Student: The binder covers a patch of exposed aromatic rings, bordered by arginines, on an endonuclease/exonuclease/phosphatase domain-containing protein.

The target sequence is: MRIVSYNLRKHAAGNELEGIASAHGVDALCLQECDSEALPARLHHLQLADATRANRLGLALYVRDERYEILDTQVFAVNKSLHDRVLAPANERLLAALLRDRDSGERVLVGSFHAAPLTAFNSLRRKQIAAAHDGMRSLAPNTPAIMVGDFNYPWFIRGLERHLTTSGYTLKRSDEPTYLRYKFFSGYFDFVTSTGFDVERVDVLPAGASDHRAIRLDAQRAA

The starting minibinder is: MEYLEHEGVKVPEEDIIKALNKFSKQNPDTEDDEITARKLVAFLRKEGFSEDEVEFIRLAMFGR

In silico complex, binder last:
């Protein structure tokens, strides 16, 4: 299964999606910071499975429906810290799809995820990631799952990896930074977490109009 | 200029990013543990952060 994740930076990179869909043989396209009103129902061979509405984070998911049957989709709002709950409403941070591979008949979960920004604590982001993984499991228990997106976790990633071990998820990042901020900072913000899949490498696609670069990965069902 | 803020302590985001990048380069294999937290505190003090700023950054990175 080939997956691309792209934080569009308030849809600034929206015009790049058709090229990405056509050039890379994509099976699932996971978007963050998109304008759902501007999203086409189809991008070449990809069908829009779902998108968040009236959400400033703008999550969306496209799927190759010729290969993968869309069985269900769900948006998950994850809890904030007590401080964040007072200042802001719950945010929709995960959009997940339950798919059936038409060739094998097997089910898989794919999720588009966007964690709290660097202005929040790592502990909040860890709680959001755990809650998102719980959301994926609640949609379809005992189902192989891939979650991709903007994790906003550039430092102390080994601590995050250790926290994920208890849920059975593994984390993979690219060999190149995916985010540029200020003239001096580049960082790894866009990751994949998975259970029941092998992910060998995460590639970074050429820079476009976003402050993020898209990531591309190939995921194989684990034996 | 953006700030990270908690309980009345404000630190410019750019200053935190510079410090954490420098620390991470010097300590490339760090985990979310108390040994690493103590190393970060010592590093931030050496870099000239106030005690309130040091405690804020420690909590932001390693707090529960």
């Amino acid at each position: 299964m080939r997956i691309v994740s792209y934080n569009l930076r308030k849809h600034a990179a929206g015009n790049e999606l058709e090229g990405i869909a056509s050039a890379h043989g994509v099976d699932a396209l996971c978007l963050q910071e998109c304008d759902s009103e501007a999203l086409p129902a189809r991008l070449h061979h990809l069908q829009l499975a779902d998108a968040t509405r009236a959400n400033r984070l703008g999550l969306a998911l496209y799927v190759r429906d010729e290969r993968y049957e869309i069985l269900d989709t769900q948006v998950f709002a994850v809890n904030k810290s007590l401080h964040d709950r007072v200042l802001a409403p719950a945010n929709e941070r995960l959009l997940a799809a339950l798919l059936r591979d038409r060739d094998s008949g097997e089910r898989v979960l794919v999720g588009s995820f966007h964690a709290a920004p660097l202005t929040a604590f790592n502990s909040l982001r860890r709680k959001q990631i755990a809650a998102a993984h719980d959301g994926m499991r609640s949609l379809a228990p005992n189902t192989p799952a891939i979650m991709v997106g903007d994790f906003n976790y550039p430092w102390f990633i080994r601590g995050l990896e250790r926290h994920l071990t208890t849920s059975g998820y593994t984390l993979k990042r690219s060999d190149e930074p995916t985010y540029l901020r200020y003239k001096f900072f580049s960082g790894y913000f866009d990751f994949v977490t998975s259970t029941g899949f092998d992910v060998e490498r995460v590639d970074v696609l050429p820079a476009g109009a976003s402050d993020h670069r898209a990531i591309r990965l190939d995921a194989q069902r684990a034996a | 200029m953006e700030y990270l803020e908690h309980e009345g302590v404000k630190v410019p985001e750019e200053d935190i990013i510079k410090a954490l990048n420098k620390f991470s380069k010097q300590n490339p294999d760090t985990e979310d543990d108390e040994i690493t937290a103590r190393k970060l505190v010592a590093f931030l003090r050496k870099e000239g952060f106030s005690e309130d700023e040091v405690e804020f950054i420690r909590l932001a990175m390693f707090g529960r």

How is each mutation judged?

Tutor: Each step is compared with the running best. Structures and outcomes alike come from computation, and nothing is measured. Mutations are always in the binder, and residues numbered above 64 belong to the target.

Student: What about Leu20 to Glu? This helix 1 leucine rests against target Trp155 and Phe156.

Tutor: It ranks far worse, with no reliable binding pose. Burying a charge against two aromatic rings is probably costly.

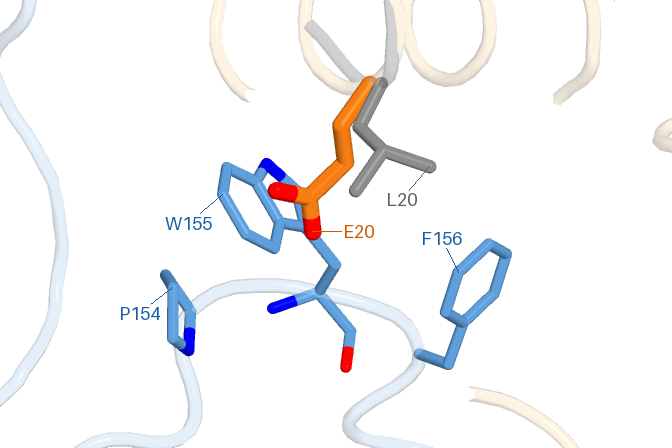
Leu20 to Glu overlaid on the earlier pose, with the old side chain gray, the new one orange, and target Pro154, Trp155 and Phe156 blue. The close-ups each come from a single predicted structure, whose polar contacts are dashed; the text goes by what most predictions agree on, which may be fewer bonds.

Student: And Phe62 to Trp, in helix 3, where the ring touches target Phe156?

Tutor: That underperforms in silico. The binder cannot be placed confidently, perhaps because the larger ring lacks room.

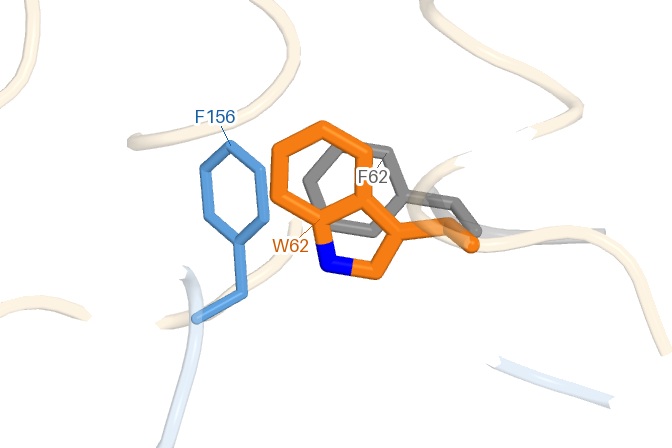
Phe62 to Trp beside target Phe156.

Student: Its neighbour contacts target Asn122 and Phe156. How does Met61 to Asp fare?

Tutor: It is expected to reduce affinity sharply, and no dependable pose emerges. A short, charged side chain likely cannot replace methionine's nonpolar packing.

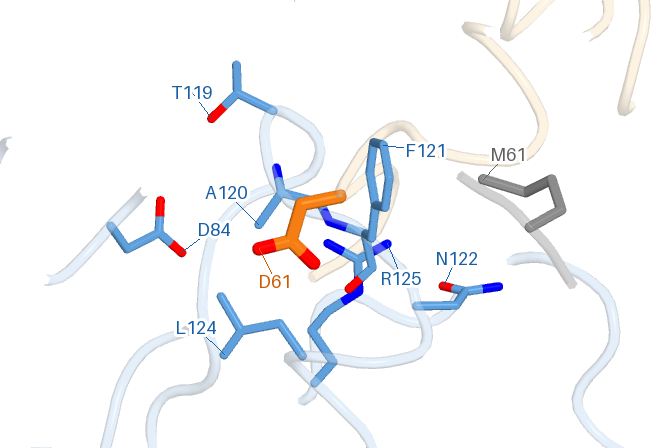
Met61 to Asp overlaid on the earlier pose, near target Phe121, Asn122 and Arg125.

Student: Thr36, in helix 2, also meets target Phe156. What does Thr36 to Met do?

Tutor: It ranks far better and becomes the running best. Methionine touches the same ring, plausibly covering it better with its longer, flexible chain. Binder Asp29 gains contact with Phe156 and hydrogen bonds to the target backbone, while Thr30 leaves Phe156 and both Asp29 and Glu31 lose salt bridges.

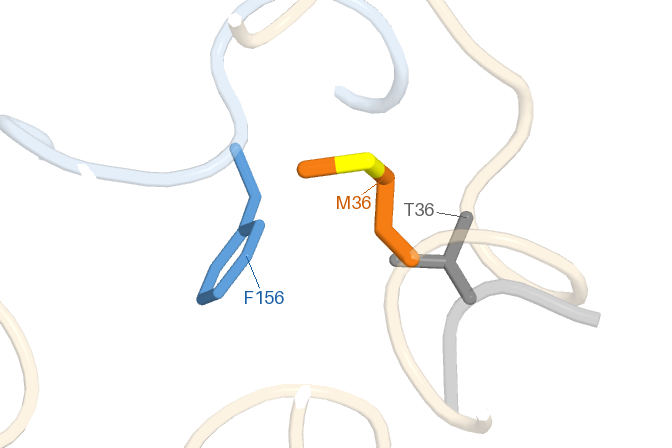
Thr36 to Met beside target Phe156.

Student: What of Leu59 to Trp, where helix 3 lies against target Phe121?

Tutor: It underperforms badly in silico. Tryptophan keeps Phe121 and reaches target His83, but binder Met61 and Gly63 lose backbone hydrogen bonds to Arg126. The bulk may displace the end of the helix.

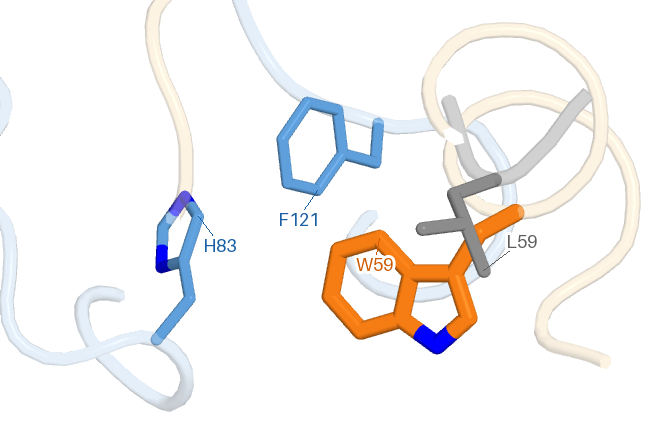
Leu59 to Trp with target His83 and Phe121.

Student: Suppose Asp29 to Phe comes with Met61 to Thr. The loop aspartate touches target Phe156 and Arg158 and hydrogen-bonds to the backbone of Ile157 and Arg158; the methionine contacts Asn122, Arg126 and Phe156.

Tutor: Together they rank far worse, without a trustworthy pose. Losing aspartate's hydrogen bonds or methionine's reach could be responsible, and this step cannot separate them.

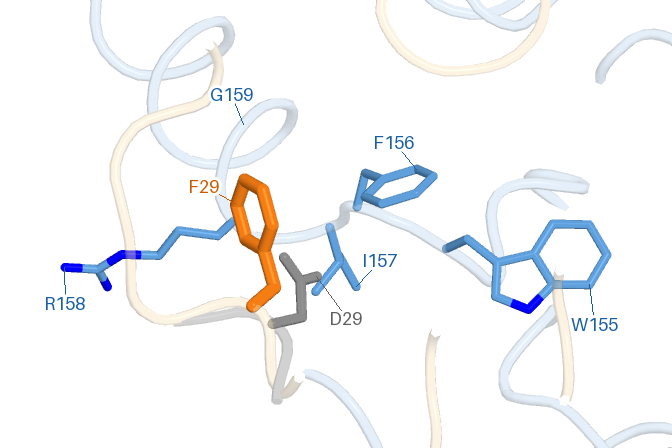
Asp29 to Phe overlaid on the earlier pose, near target Phe156, Ile157 and Arg158.

Student: And Asn21 to Ser, in helix 1 against target Phe185?

Tutor: The ranking hardly moves, so asparagine stays. Serine only grazes Trp155 and Phe185, suggesting that the original contact contributes little.

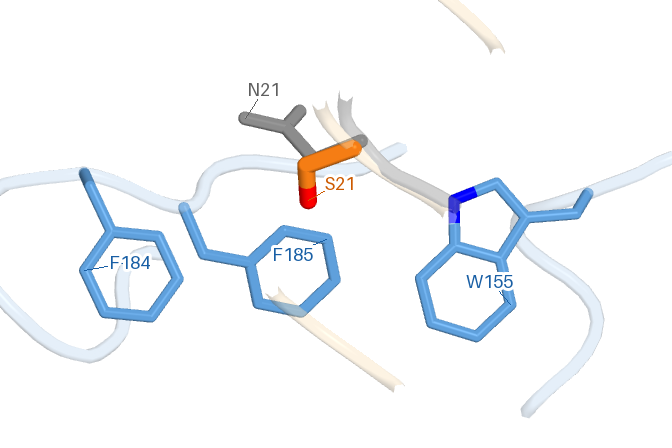
Asn21 to Ser with target Trp155, Phe184 and Phe185.

Student: What about Asp29 to Ile alone, replacing the side chain that bonds to the target backbone?

Tutor: Predicted affinity falls steeply, and the pose is uncertain. Isoleucine's side chain cannot accept hydrogen bonds, so the aspartate probably anchors this loop.

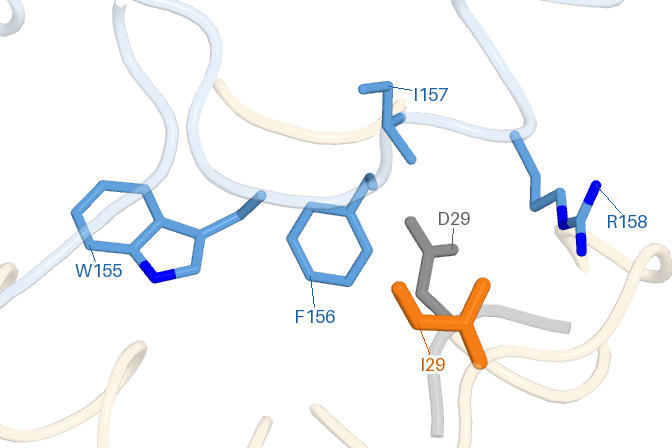
Asp29 to Ile with target Phe156, Ile157 and Arg158.

Student: The binder's tail brushes target Ser123, Arg126 and Lys127. How does Arg64 to Trp do there?

Tutor: It ranks worse. Tryptophan finds no stable partner, and the backbone hydrogen bonds to Arg126 shift from binder Met61 and Gly63 to Phe62. That rearrangement may outweigh any relief from removing a positive charge near others.

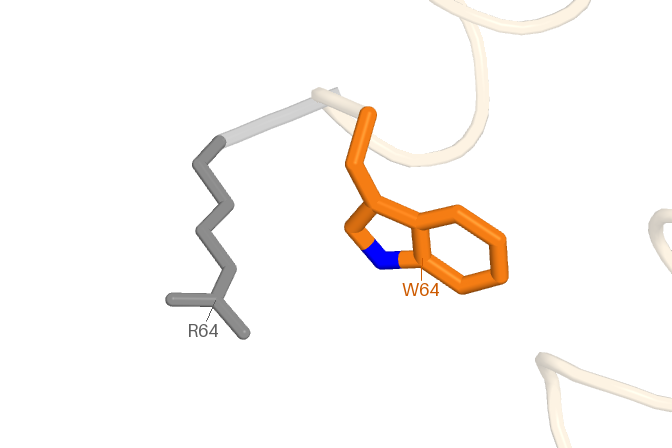
Arg64 to Trp, with the old binder overlaid on the new pose.

Student: What about Ile16 to Phe with Glu31 to Gly? The helix 1 isoleucine has no consistent target contact, and the loop glutamate just skims Arg158.

Tutor: The pair outperforms the running best in silico, and both are carried forward. Phe16 now meets target Trp155, Gly31 lies lightly against Arg158, Gly159 and Arg162, and binder Asp29 adds a backbone hydrogen bond to Arg158. Aromatic packing, a more pliable loop or both may explain it.

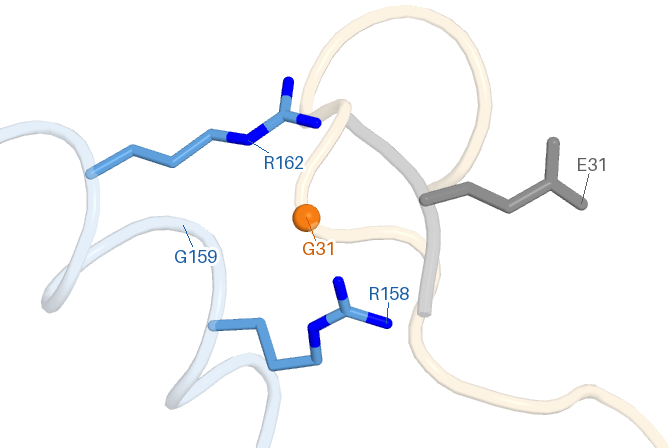
Glu31 to Gly with target Arg158, Gly159 and Arg162.

Student: And Leu20 to Ala, at the contact with target Trp155 and Phe156?

Tutor: That is expected to reduce affinity. Alanine reaches only Trp155, and binder Leu40 also loses Phe156, probably leaving that ring less well covered.

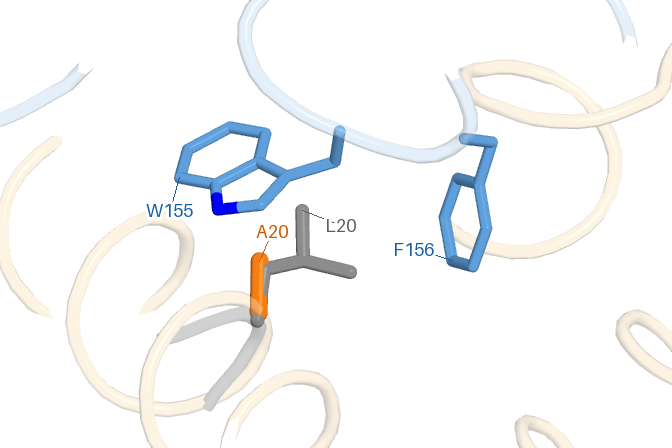
Leu20 to Ala beside target Trp155 and Phe156.

Student: Further along helix 1, Phe23 leans on target Phe156. What does Phe23 to Leu do?

Tutor: It ranks about level and is not kept. Leucine retains the contact, although binder Leu40 loses its own, so an aromatic ring seems optional here.

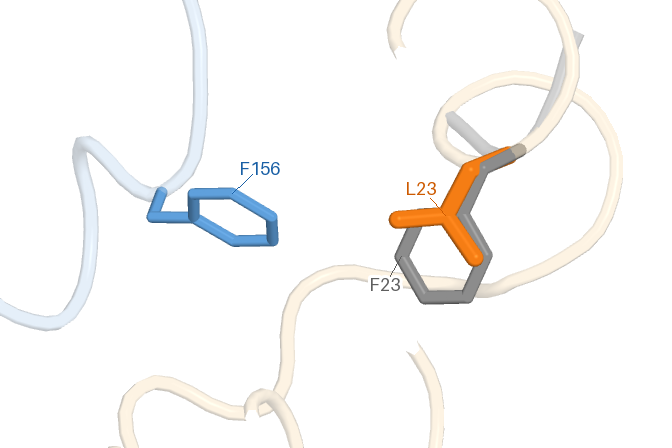
Phe23 to Leu beside target Phe156.

Student: How about Asn21 to Asp with Leu59 to Ile? The asparagine sits on target Phe185, and the leucine now only brushes Phe121.

Tutor: There is no clear change, and neither is adopted. Aspartate keeps Phe185 and isoleucine settles against Phe121. Both preserve size, which may explain the tolerance.

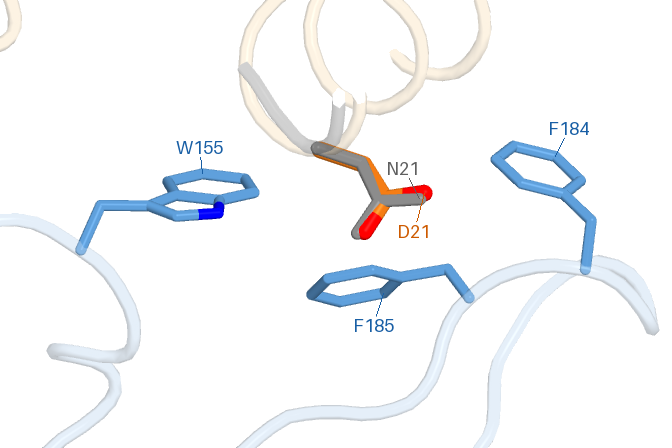
Asn21 to Asp with target Trp155, Phe184 and Phe185.

Student: And Gly63 to Ala, in the tail, whose backbone hydrogen-bonds to target Arg126?

Tutor: Effectively a tie, so glycine remains. The bond survives, presumably because it needs no particular side chain and a methyl group fits.

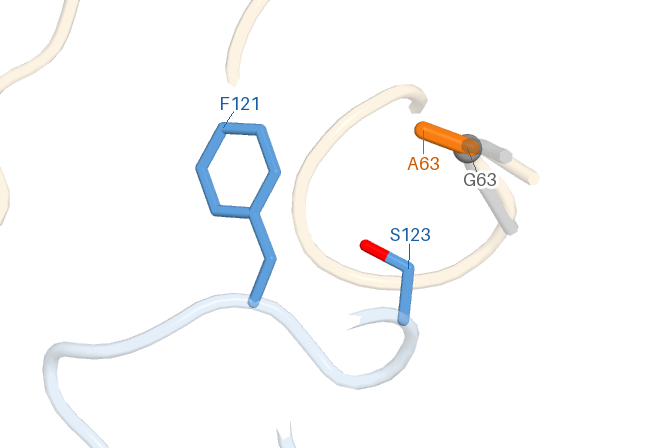
Gly63 to Ala with target Phe121 and Ser123.

Student: What does Leu20 to Tyr do against target Trp155 and Phe156?

Tutor: It underperforms in silico. Tyrosine touches both rings, but binder Glu14, Ile17 and Asn21 lose contact with target Tyr182, Leu118 and Phe185, respectively. Despite new hydrogen bonds elsewhere, the larger residue may nudge helix 1 out of place.

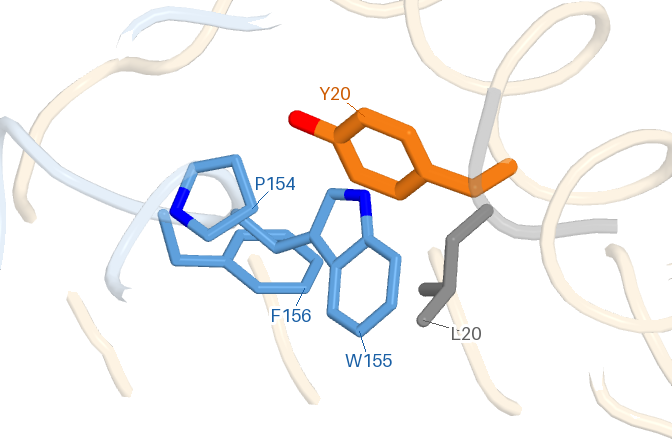
Leu20 to Tyr with target Pro154, Trp155 and Phe156.

Student: And Leu20 to Val, against those same rings?

Tutor: Predicted affinity is about unchanged, and leucine stays. Valine reaches both rings, though binder Leu40 loses Phe156. A medium-sized aliphatic side chain appears sufficient.

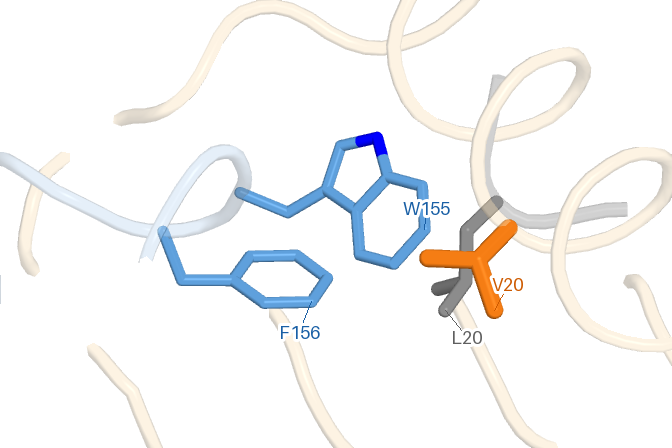
Leu20 to Val beside target Trp155 and Phe156.

Student: Glu2, in the opening loop, forms a salt bridge with target Arg181. What about Glu2 to Asp?

Tutor: The two rank alike, so glutamate is retained. The shorter acid still makes the bridge, suggesting that length matters little.

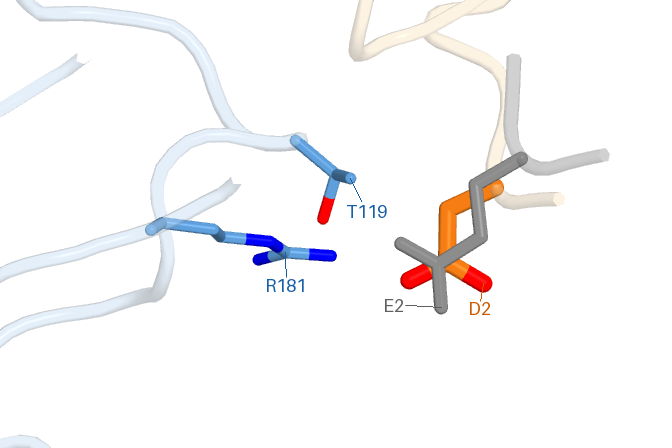
Glu2 to Asp with target Thr119 and Arg181.

Student: What of Phe56 to Leu, where helix 3 meets target Phe121?

Tutor: It ranks better and becomes the running best. Leucine keeps that contact, binder Leu4 and Leu59 join it on Phe121, and Glu13 reaches target Thr119. The smaller side chain may let its neighbours close in.

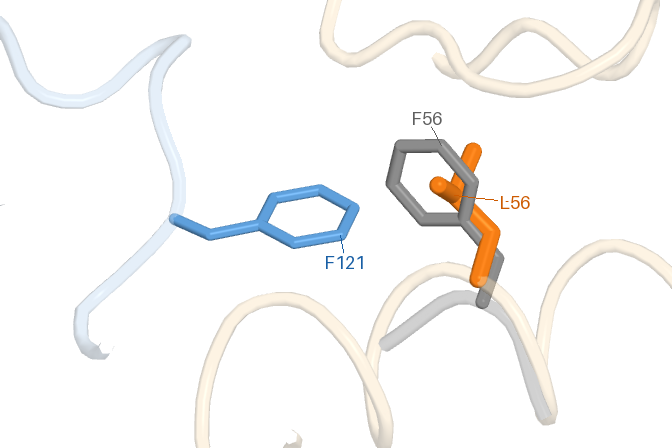
Phe56 to Leu beside target Phe121.

Student: Which design is best overall?

Tutor: The one combining Ile16 to Phe, Glu31 to Gly, Thr36 to Met and Phe56 to Leu. It ranks far better than the start, with a confidently predicted interface.

Its sequence is: MEYLEHEGVKVPEEDFIKALNKFSKQNPDTGDDEIMARKLVAFLRKEGFSEDEVELIRLAMFGR

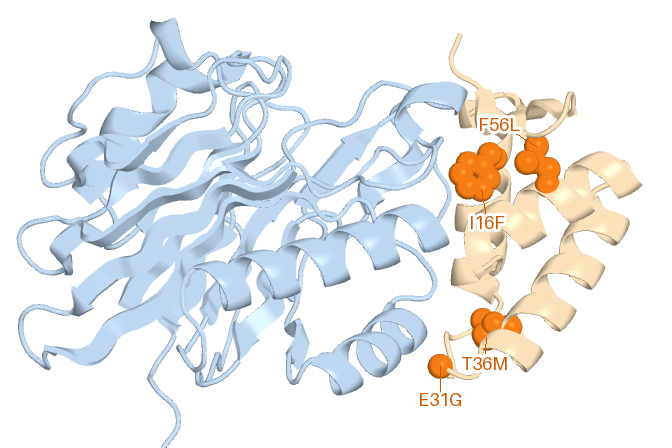
The final complex, with the target pale blue, the binder pale orange and side chains that differ from the start as orange spheres.

Student: What does this target want from a binder?

Tutor: The predictions favor well-fitted nonpolar side chains around its exposed rings. Target Trp155 and Phe156 are covered by binder Met36, Met61, Phe62, a medium aliphatic residue at 20 and phenylalanine or leucine at 23. Phe16 joins them, though its benefit is seen only together with Gly31. Target Phe121 suits leucines at 56 and 59. Binder Ile17 sits among several target rings but is untested.

Among polar contacts, the predictions favor Asp29 bonding to the target backbone and a tail whose backbone reaches Arg126, while binder positions 2, 21 and 63 tolerate small changes. They argue against acids at 20 or 61, alanine or tyrosine at 20, nonpolar replacements at 29, and tryptophan at 59, 62 or 64.